An arginine on a helix, flanked by valine and leucine, puts a positive charge beside a hydrophobic patch on the target, a PIN domain-containing protein from the Patescibacteria group. The binder is a nanobody of 117 residues.

Target sequence: MRIFVDSDVVVSSFLSQLGAAHFLLSITSIQIFISSLSKKGLETVIKRLGIGSDMLTTLIKNNLEVAILSESLSEIKESFKQYVLDENDAHILAGAKAAKANFLITYNVKDFKIEKIKQDLGILALTPGNFLQYLRSIE

Starting nanobody: QLQLVESGGGLVQAGGSMRLSCAASGSFSSYLDGWHRQAPGKQRELVAAIHTGDTKYDDSVKGRFTISRDNTKNTVYLQMNSLKVEDTAVYYCARINLNPPINRDYWGQGTQVTVSS

Predicted structure:
């Protein structure tokens, strides 16, 4: 099972050790992806929040895989803008597709055109909590 | 266009309480809301942050300050209890867009909090 996580999920996992995001990113039986673009953005955000850079490095090393996005930002927007309400979110879908993800995990599900994403890409967009409920339902 | 407006600052005696509010105007929503403060001659520092109910506090305010969000009013609050003179600063609300490449910070104008002994 392959999942792609939005940057808001990664940041939330650093804010709380008791939340769904933290628990989700600790699961070792699934492949959890971020993109190379998301990684660069996260490095910037954690500095602003006073979160140690070693926390992100350790999380990536132990729990995440990085899907490489080599296209320009404008190429990504042109290819993926149809799936999002704001074209600045298009890179999230590009990352999920590059990771060959079955699921996109985000707190901002409403920002995505979920039926079109499911039909065209075969990707299910869920919140961390809803994804954890899904995992329990298939045990 | 996102605008952030702080309110609720002022003068308070040590041991007292105060509540700051940060109302957003415009059509944007942010992923991460926070309060920062800057004392005279010091760098701006994070006080508290909230995202989807997950919170982080600076160690100097843990147990005394509480950040909360009212999604229906698009407003973030900082409840400050057991105030100390060291809490005297200009307090800024901030919103950080977590989606690269637009990791843009939005800042309020700031509100003065003064704690007298």
């Amino acid at each position: 099972m392959r999942i792609f996580v939005d940057s808001d999920v990664v940041v939330s996992s650093f804010l709380s050790q008791l939340g769904a995001a933290h628990f989700l990113l600790s699961i070792t039986s699934i492949q959890i992806f971020i993109s190379s673009l998301s990684k660069k953005g996260l490095e910037t955000v954690i500095k602003r929040l006073g979160i140690g850079s070693d926390m992100l490095t350790t999380l990536i090393k132990n729990n995440l895989e990085v899907a490489i996005l080599s296209e320009s930002l404008s190429e990504i927007k042109e290819s993926f803008k149809q799936y999002v309400l704001d074209e600045n979110d298009a890179h999230i879908l590009a990352g999920a597709k590059a990771a060959k993800a079955n699921f996109l995990i985000t707190y901002n599900v409403k920002d995505f055109k979920i039926e079109k994403i499911k039909q065209d890409l075969g990707i299910l967009a869920l919140t961390p909590g809803n994804f954890l409920q899904y995992l329990r339902s298939i045990e | 266009q996102l605008q952030l407006v702080e309110s609720g600052g002022g003068l308070v005696q040590a041991g007292g309480s105060m509540r700051l509010s940060c109302a957003a105007s415009g059509s944007f929503s942010s992923y991460l809301d926070g309060w920062h403060r800057q004392a005279p001659g010091k760098q701006r520092e994070l006080v508290a942050a909230i995202h989807t109910g997950d919170t982080k506090y600076d160690d100097s305010v843990k147990g005394r300050f509480t950040i909360s969000r009212d999604n229906t009013k698009n407003t973030v609050y900082l409840q400050m209890n057991s105030l100390k003179v060291e809490d005297t600063a200009v307090y800024y609300c901030a919103r950080i867009n977590l989606n690269p490449p637009i990791n843009r910070d939005y800042w309020g104008q700031g509100t003065q909090v003064t704690v007298s002994s």

All structures and effects described here come from computation, and none is measured in the laboratory. Numbering runs sequentially along each chain, without an antibody scheme. Each variant is built on and compared with the baseline, the best design so far.

Initially, the nanobody's CDR3 stretches from that arginine, target R48, to target N88, D89 and H91. CDR2 lies along target D8, S12, L15 and S16, while CDR1 meets target L49.

What does T52N, from hydroxyl to amide in CDR2, do?

It is predicted to be neutral and is not kept. Asparagine rests against target Y107 just as threonine does, suggesting that this contact accepts either small polar side chain.

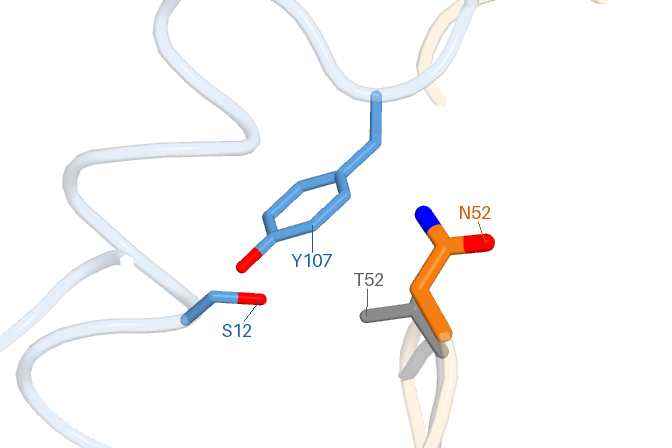
T52N is shown near target S12 and Y107, with the old side chain gray, the new one orange and target residues blue. The close-ups each come from a single predicted structure, whose polar contacts are dashed; only those that persist from model to model count as bonds in the text.

How does L32D/D54E/L98N/P100V, spanning all three CDRs, fare?

It ranks far worse. In the baseline, binder L32 touches target L49, binder L98 lies against target D8, V11 and V45, and binder D54 and P100 hydrogen-bond to target S12 and H91, respectively. The variant cannot be placed reliably. Putting polar groups on largely hydrophobic surfaces is a plausible cause, but no swap can be blamed individually.

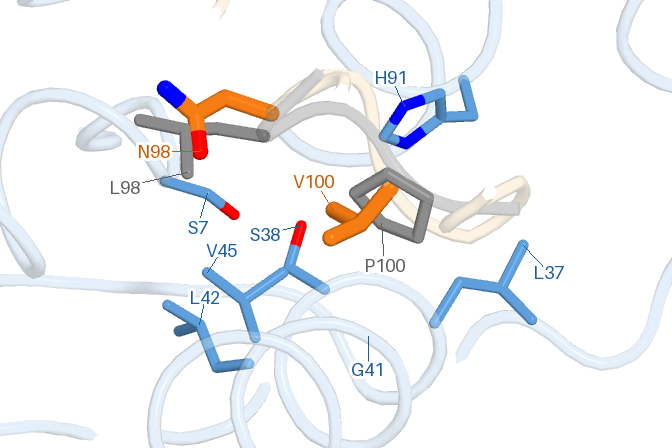
P100V and L98N appear with target L37, G41, V45 and H91.

What follows from Y31D/L98R/P100S/D105A, in CDR1 and CDR3?

Predicted binding is much weaker, and no dependable arrangement emerges. Binder Y31 has no consistent contact to lose. The other swaps remove the leucine and proline that fit against the target and the carboxylate that pairs with target R48, which together may unseat CDR3.

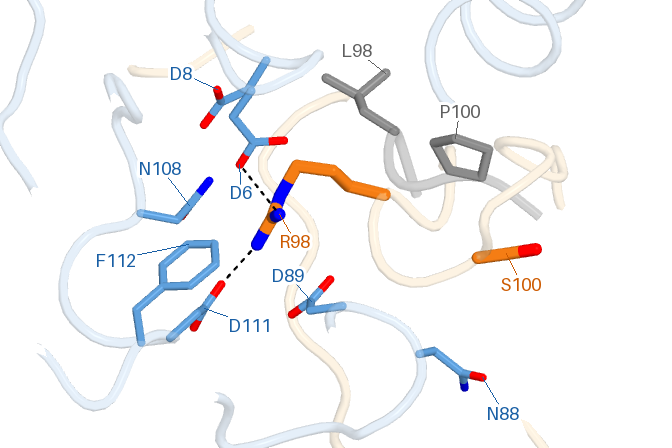
L98R and P100S are drawn with target D6, D8, N88, D89 and D111.

What happens with P101V in CDR3?

Predicted binding is much stronger, and this variant becomes the baseline. Proline touches target L73, whereas valine settles against target N88 and H91. Binder N99 gains a hydrogen bond to the backbone of target N88, although binder P100 loses target G41. Removing the proline ring may let the loop adjust while keeping a compact hydrophobic group there.

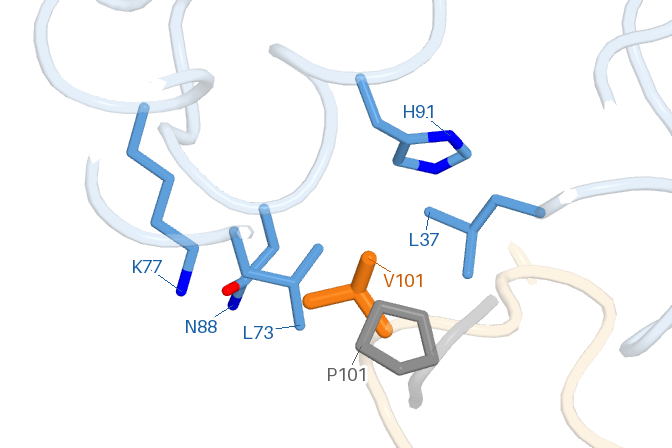
P101V is shown among target L73, N88 and H91.

How does K56L, which removes a charge from CDR2, compare?

It ranks worse, so lysine stays. Both side chains lie against target L15 and I51, and CDR3 even gains contacts with target G41 and R48. Leucine looks suited to such hydrophobic neighbours, and the contacts do not explain the result.

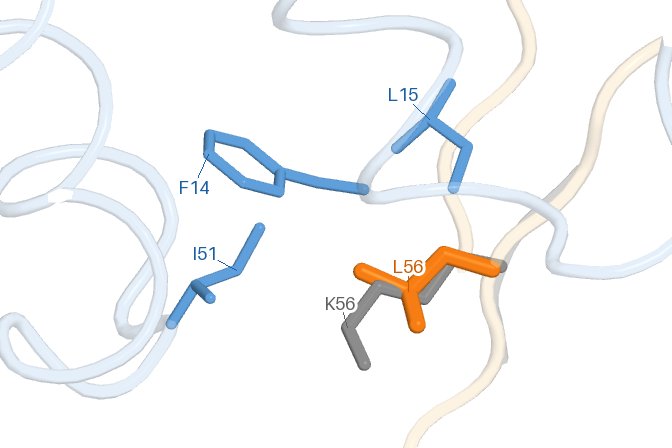
K56L appears beside target F14, L15 and I51.

Does lengthening a CDR1 side chain with S29Q matter?

Predicted binding is essentially unchanged, as is the baseline. Serine grazes target N108 and D111, and glutamine grazes only N108, so this position seems peripheral.

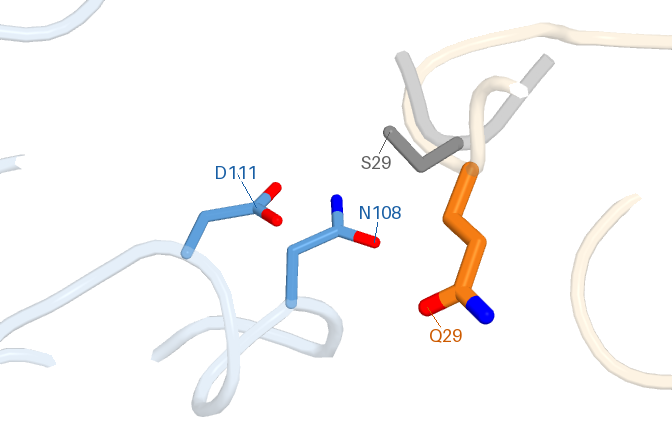
S29Q is drawn with target N108 and D111.

What does an aromatic ring in CDR3, V101Y, bring?

The swap is predicted to be deleterious, and valine remains. Tyrosine reaches target L37, L73 and H91 and hydrogen-bonds to the L37 backbone, but gives up target N88. Binder L98 and P100 also lose target V45 and L37, respectively. The bulky ring may make its contacts at the expense of the surrounding loop's fit.

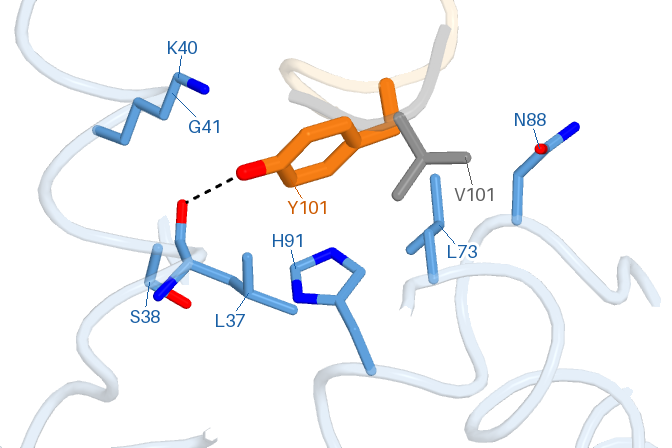
V101Y is shown with target L37, L73, N88 and H91.

What is the effect of D105E, one extra methylene in CDR3?

It is predicted to be beneficial and joins the baseline. Glutamate preserves the salt bridge to target R48 and also packs against that residue, so its longer reach may suit the arginine. Elsewhere, binder L32 gains target V11 and binder T52 hydrogen-bonds to target S12, which could contribute too.

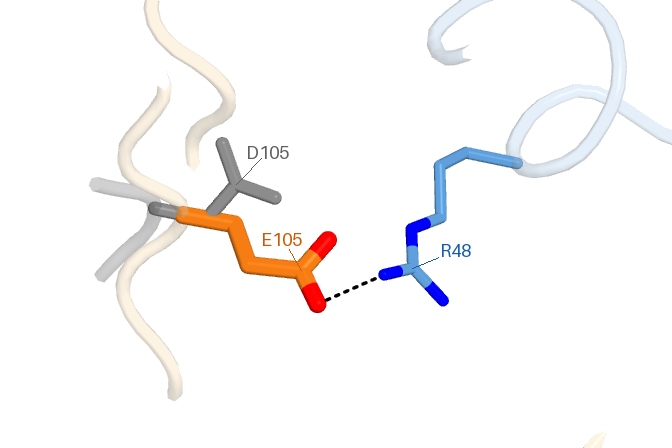
D105E appears next to target R48.

Where does S30Y/T55V/L98R/P100G, touching every CDR, rank?

It ranks far worse and is dropped. At binder position 98, arginine leaves the leucine's site on target D8, V11 and V45 to form salt bridges with target D6, D89 and D111. Binder G100 trades proline's packing on target L37 and H91 for a backbone hydrogen bond to target G41. Binder Y30 loses serine's hydrogen bond to target N108, and position 55 loses a marginal contact.

The whole nanobody shifts. The new salt bridges apparently cannot make up for the lost fit, though the swaps' effects cannot be separated.

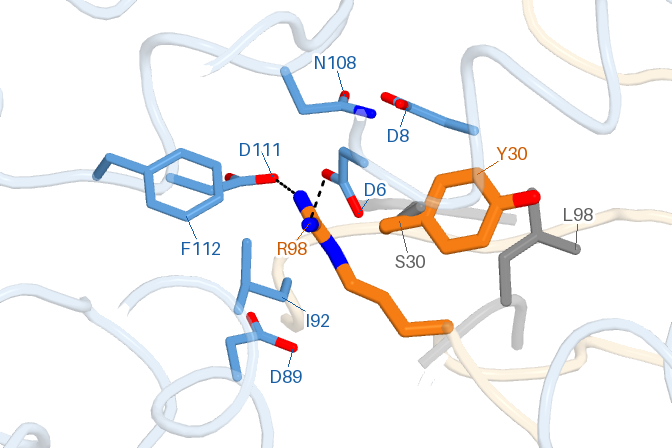
L98R and S30Y are drawn with target D6, D89, N108 and D111.

What comes of moving a side-chain branch in CDR1 with L32I?

The swap is predicted to be harmless but is not adopted. Isoleucine holds on to target L49 and exchanges target V11 for L15. This hydrophobic patch seems to accept either shape.

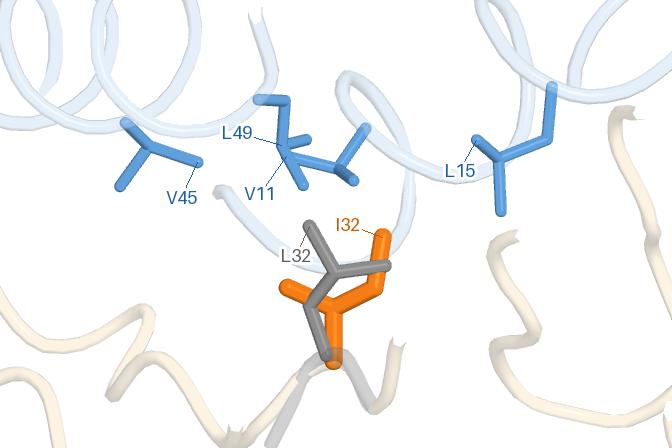
L32I is shown among target V11, L15, V45 and L49.

How about the CDR1 swap S29N?

It ranks about level, leaving the baseline in place. Asparagine makes firmer contact with target D111 than serine does, but that closer approach brings no evident advantage.

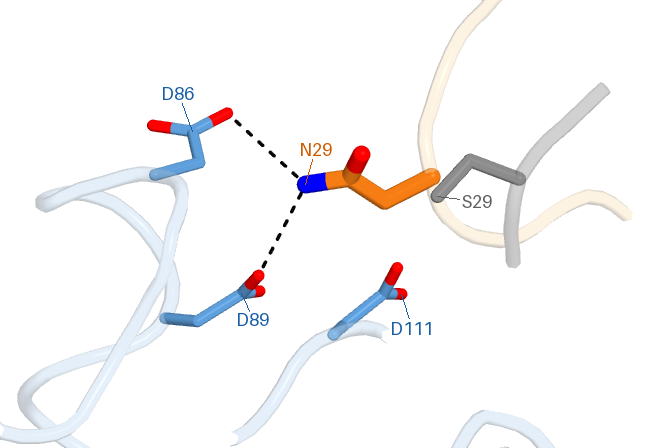
S29N appears with target D86, D89 and D111.

What does S30N/D54N/K56L/R104G, which removes charges from CDR2 and CDR3, do?

Predicted binding is weaker, and the variant is set aside. Binder N30 and N54 preserve the hydrogen bonds to target N108 and S12, respectively. Binder L56 still meets target L15 and I51, and position 104 has no stable contact either way. However, binder H51 loses target D8, and binder T52 loses its bond to target S12. K56L, already unfavorable alone, may account for some of the decline.

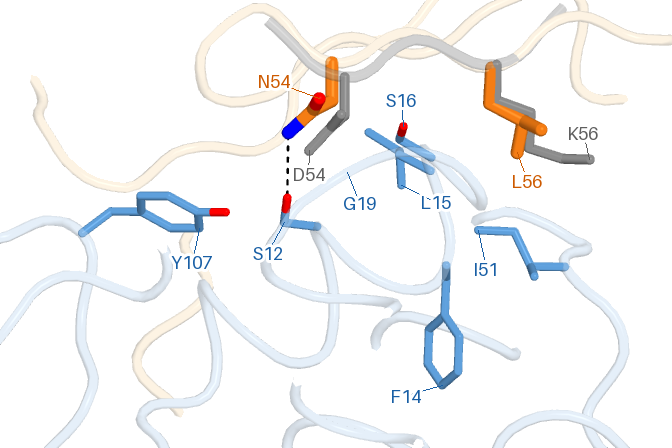
D54N and K56L are drawn with target S12, L15, S16 and I51.

Does trimming a CDR2 side chain with T55A change anything?

The swap is predicted to be neutral, and the baseline keeps threonine. Either residue only brushes target L15, so there is probably little to lose.

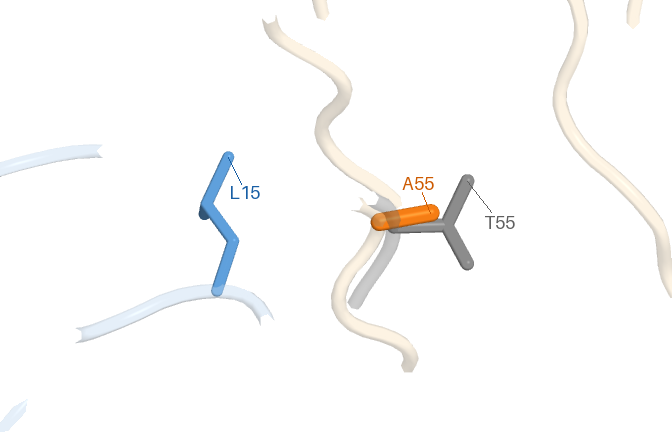
T55A is shown beside target L15.

How does a polar amide in CDR3, V101N, perform?

It is predicted to be harmful and is not retained. Asparagine hydrogen-bonds to the backbone of target N88 and touches target L73, but lacks valine's packing against target N88 and H91. The new bond may not repay that loss and the cost of taking an amide out of water.

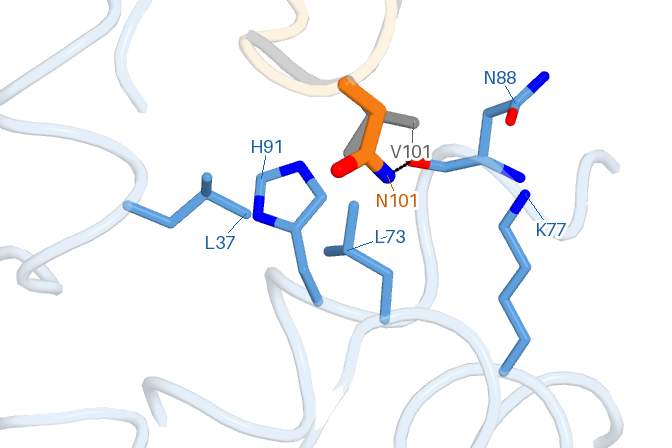
V101N appears among target L73, N88 and H91.

What about enlarging a CDR2 side chain with T55Y?

Predicted binding stays about the same, and the baseline stands. Even tyrosine only skims target L15, as threonine does, which suggests that size matters little here.

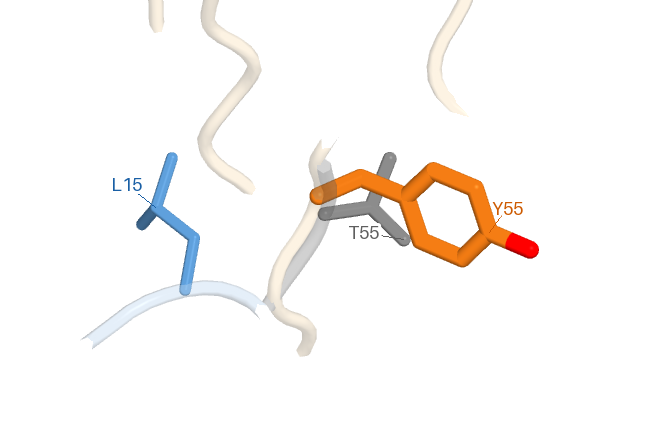
T55Y is drawn next to target L15.

What results from I50D/T52P/T55N/V101T, in CDR2 and CDR3?

The combination is predicted to be strongly deleterious and is discarded. No trustworthy complex emerges, so any explanation is tentative. Binder I50 and T55 hardly reach the target in the baseline, though a charge at position 50 could disturb the nanobody itself. Proline removes the hydroxyl and backbone NH of binder T52, a residue that hydrogen-bonds to target S12, and threonine adds polarity where valine meets target N88 and H91.

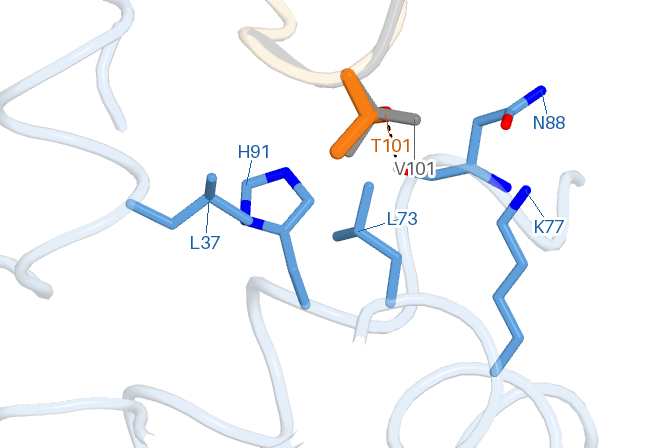
V101T is shown with target L73, N88 and H91.

How do the smaller side chains of L32V/T52S/T55A/N97S, across the three CDRs, fare?

Predicted binding is stronger, and all four swaps enter the baseline. Binder V32 keeps target L49 but loses V11, while binder S52 keeps target Y107 but loses the bond to S12. Binder A55 remains marginal, and binder S97 just reaches target V45, where asparagine has no lasting contact.

Nearby, binder H51 gains a backbone hydrogen bond to target S12 and contact with target Y107, and binder I96 meets target V45. Smaller side chains may let these neighbours settle closer. No single swap can take the credit, and T55A alone is predicted to be neutral.

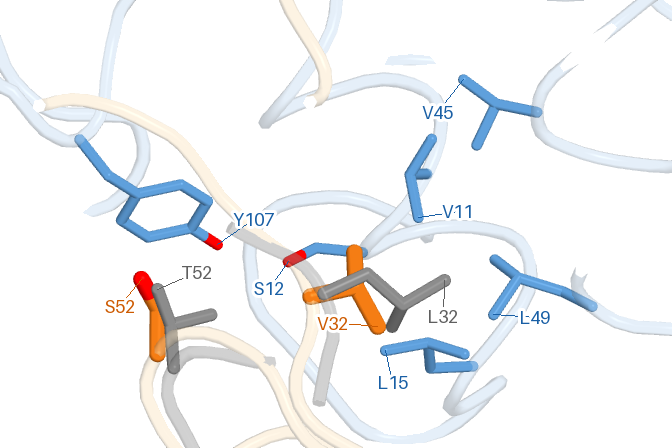
L32V and T52S appear with target V11, S12, L49 and Y107.

The best design overall is L32V/T52S/T55A/N97S/P101V/D105E. It ranks far better than the starting nanobody, and its interface is predicted with confidence.

Final nanobody: QLQLVESGGGLVQAGGSMRLSCAASGSFSSYVDGWHRQAPGKQRELVAAIHSGDAKYDDSVKGRFTISRDNTKNTVYLQMNSLKVEDTAVYYCARISLNPVINREYWGQGTQVTVSS

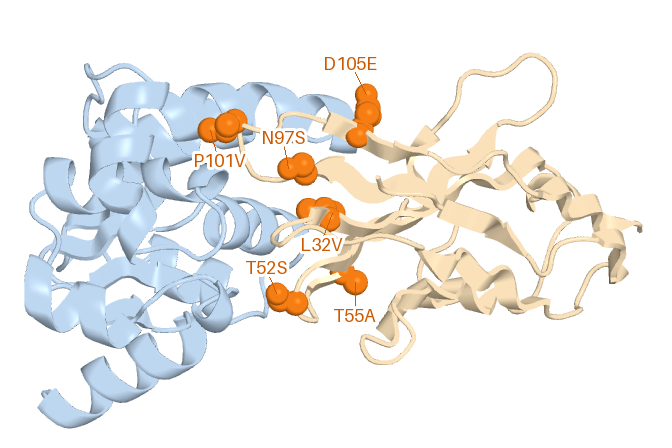
The whole final complex is shown with the target pale blue, the binder pale orange and side chains that differ from the start as orange spheres.

Against this target, the predictions favor an interface carried mainly by CDR3. Binder position 101 does best with compact, hydrophobic valine against target N88 and H91, ahead of proline, tyrosine or asparagine. Position 105 favors glutamate over aspartate for pairing with target R48. The best design also retains hydrophobic L98 against target V11 and V45, polar N99 bonded to target N88, D89 and H91, and P100 against target L37 and H91.

In support, the predictions favor an aliphatic residue at binder position 32 against target L49, a small polar one at 52 beside target Y107, and lysine over leucine at 56. Positions 29 and 55 tolerate the single swaps tried without benefit. They argue against replacing binder L98 and P100 together, or bringing aspartate and proline into binder positions 50 and 52, although both warnings rest on variants that carry other swaps too.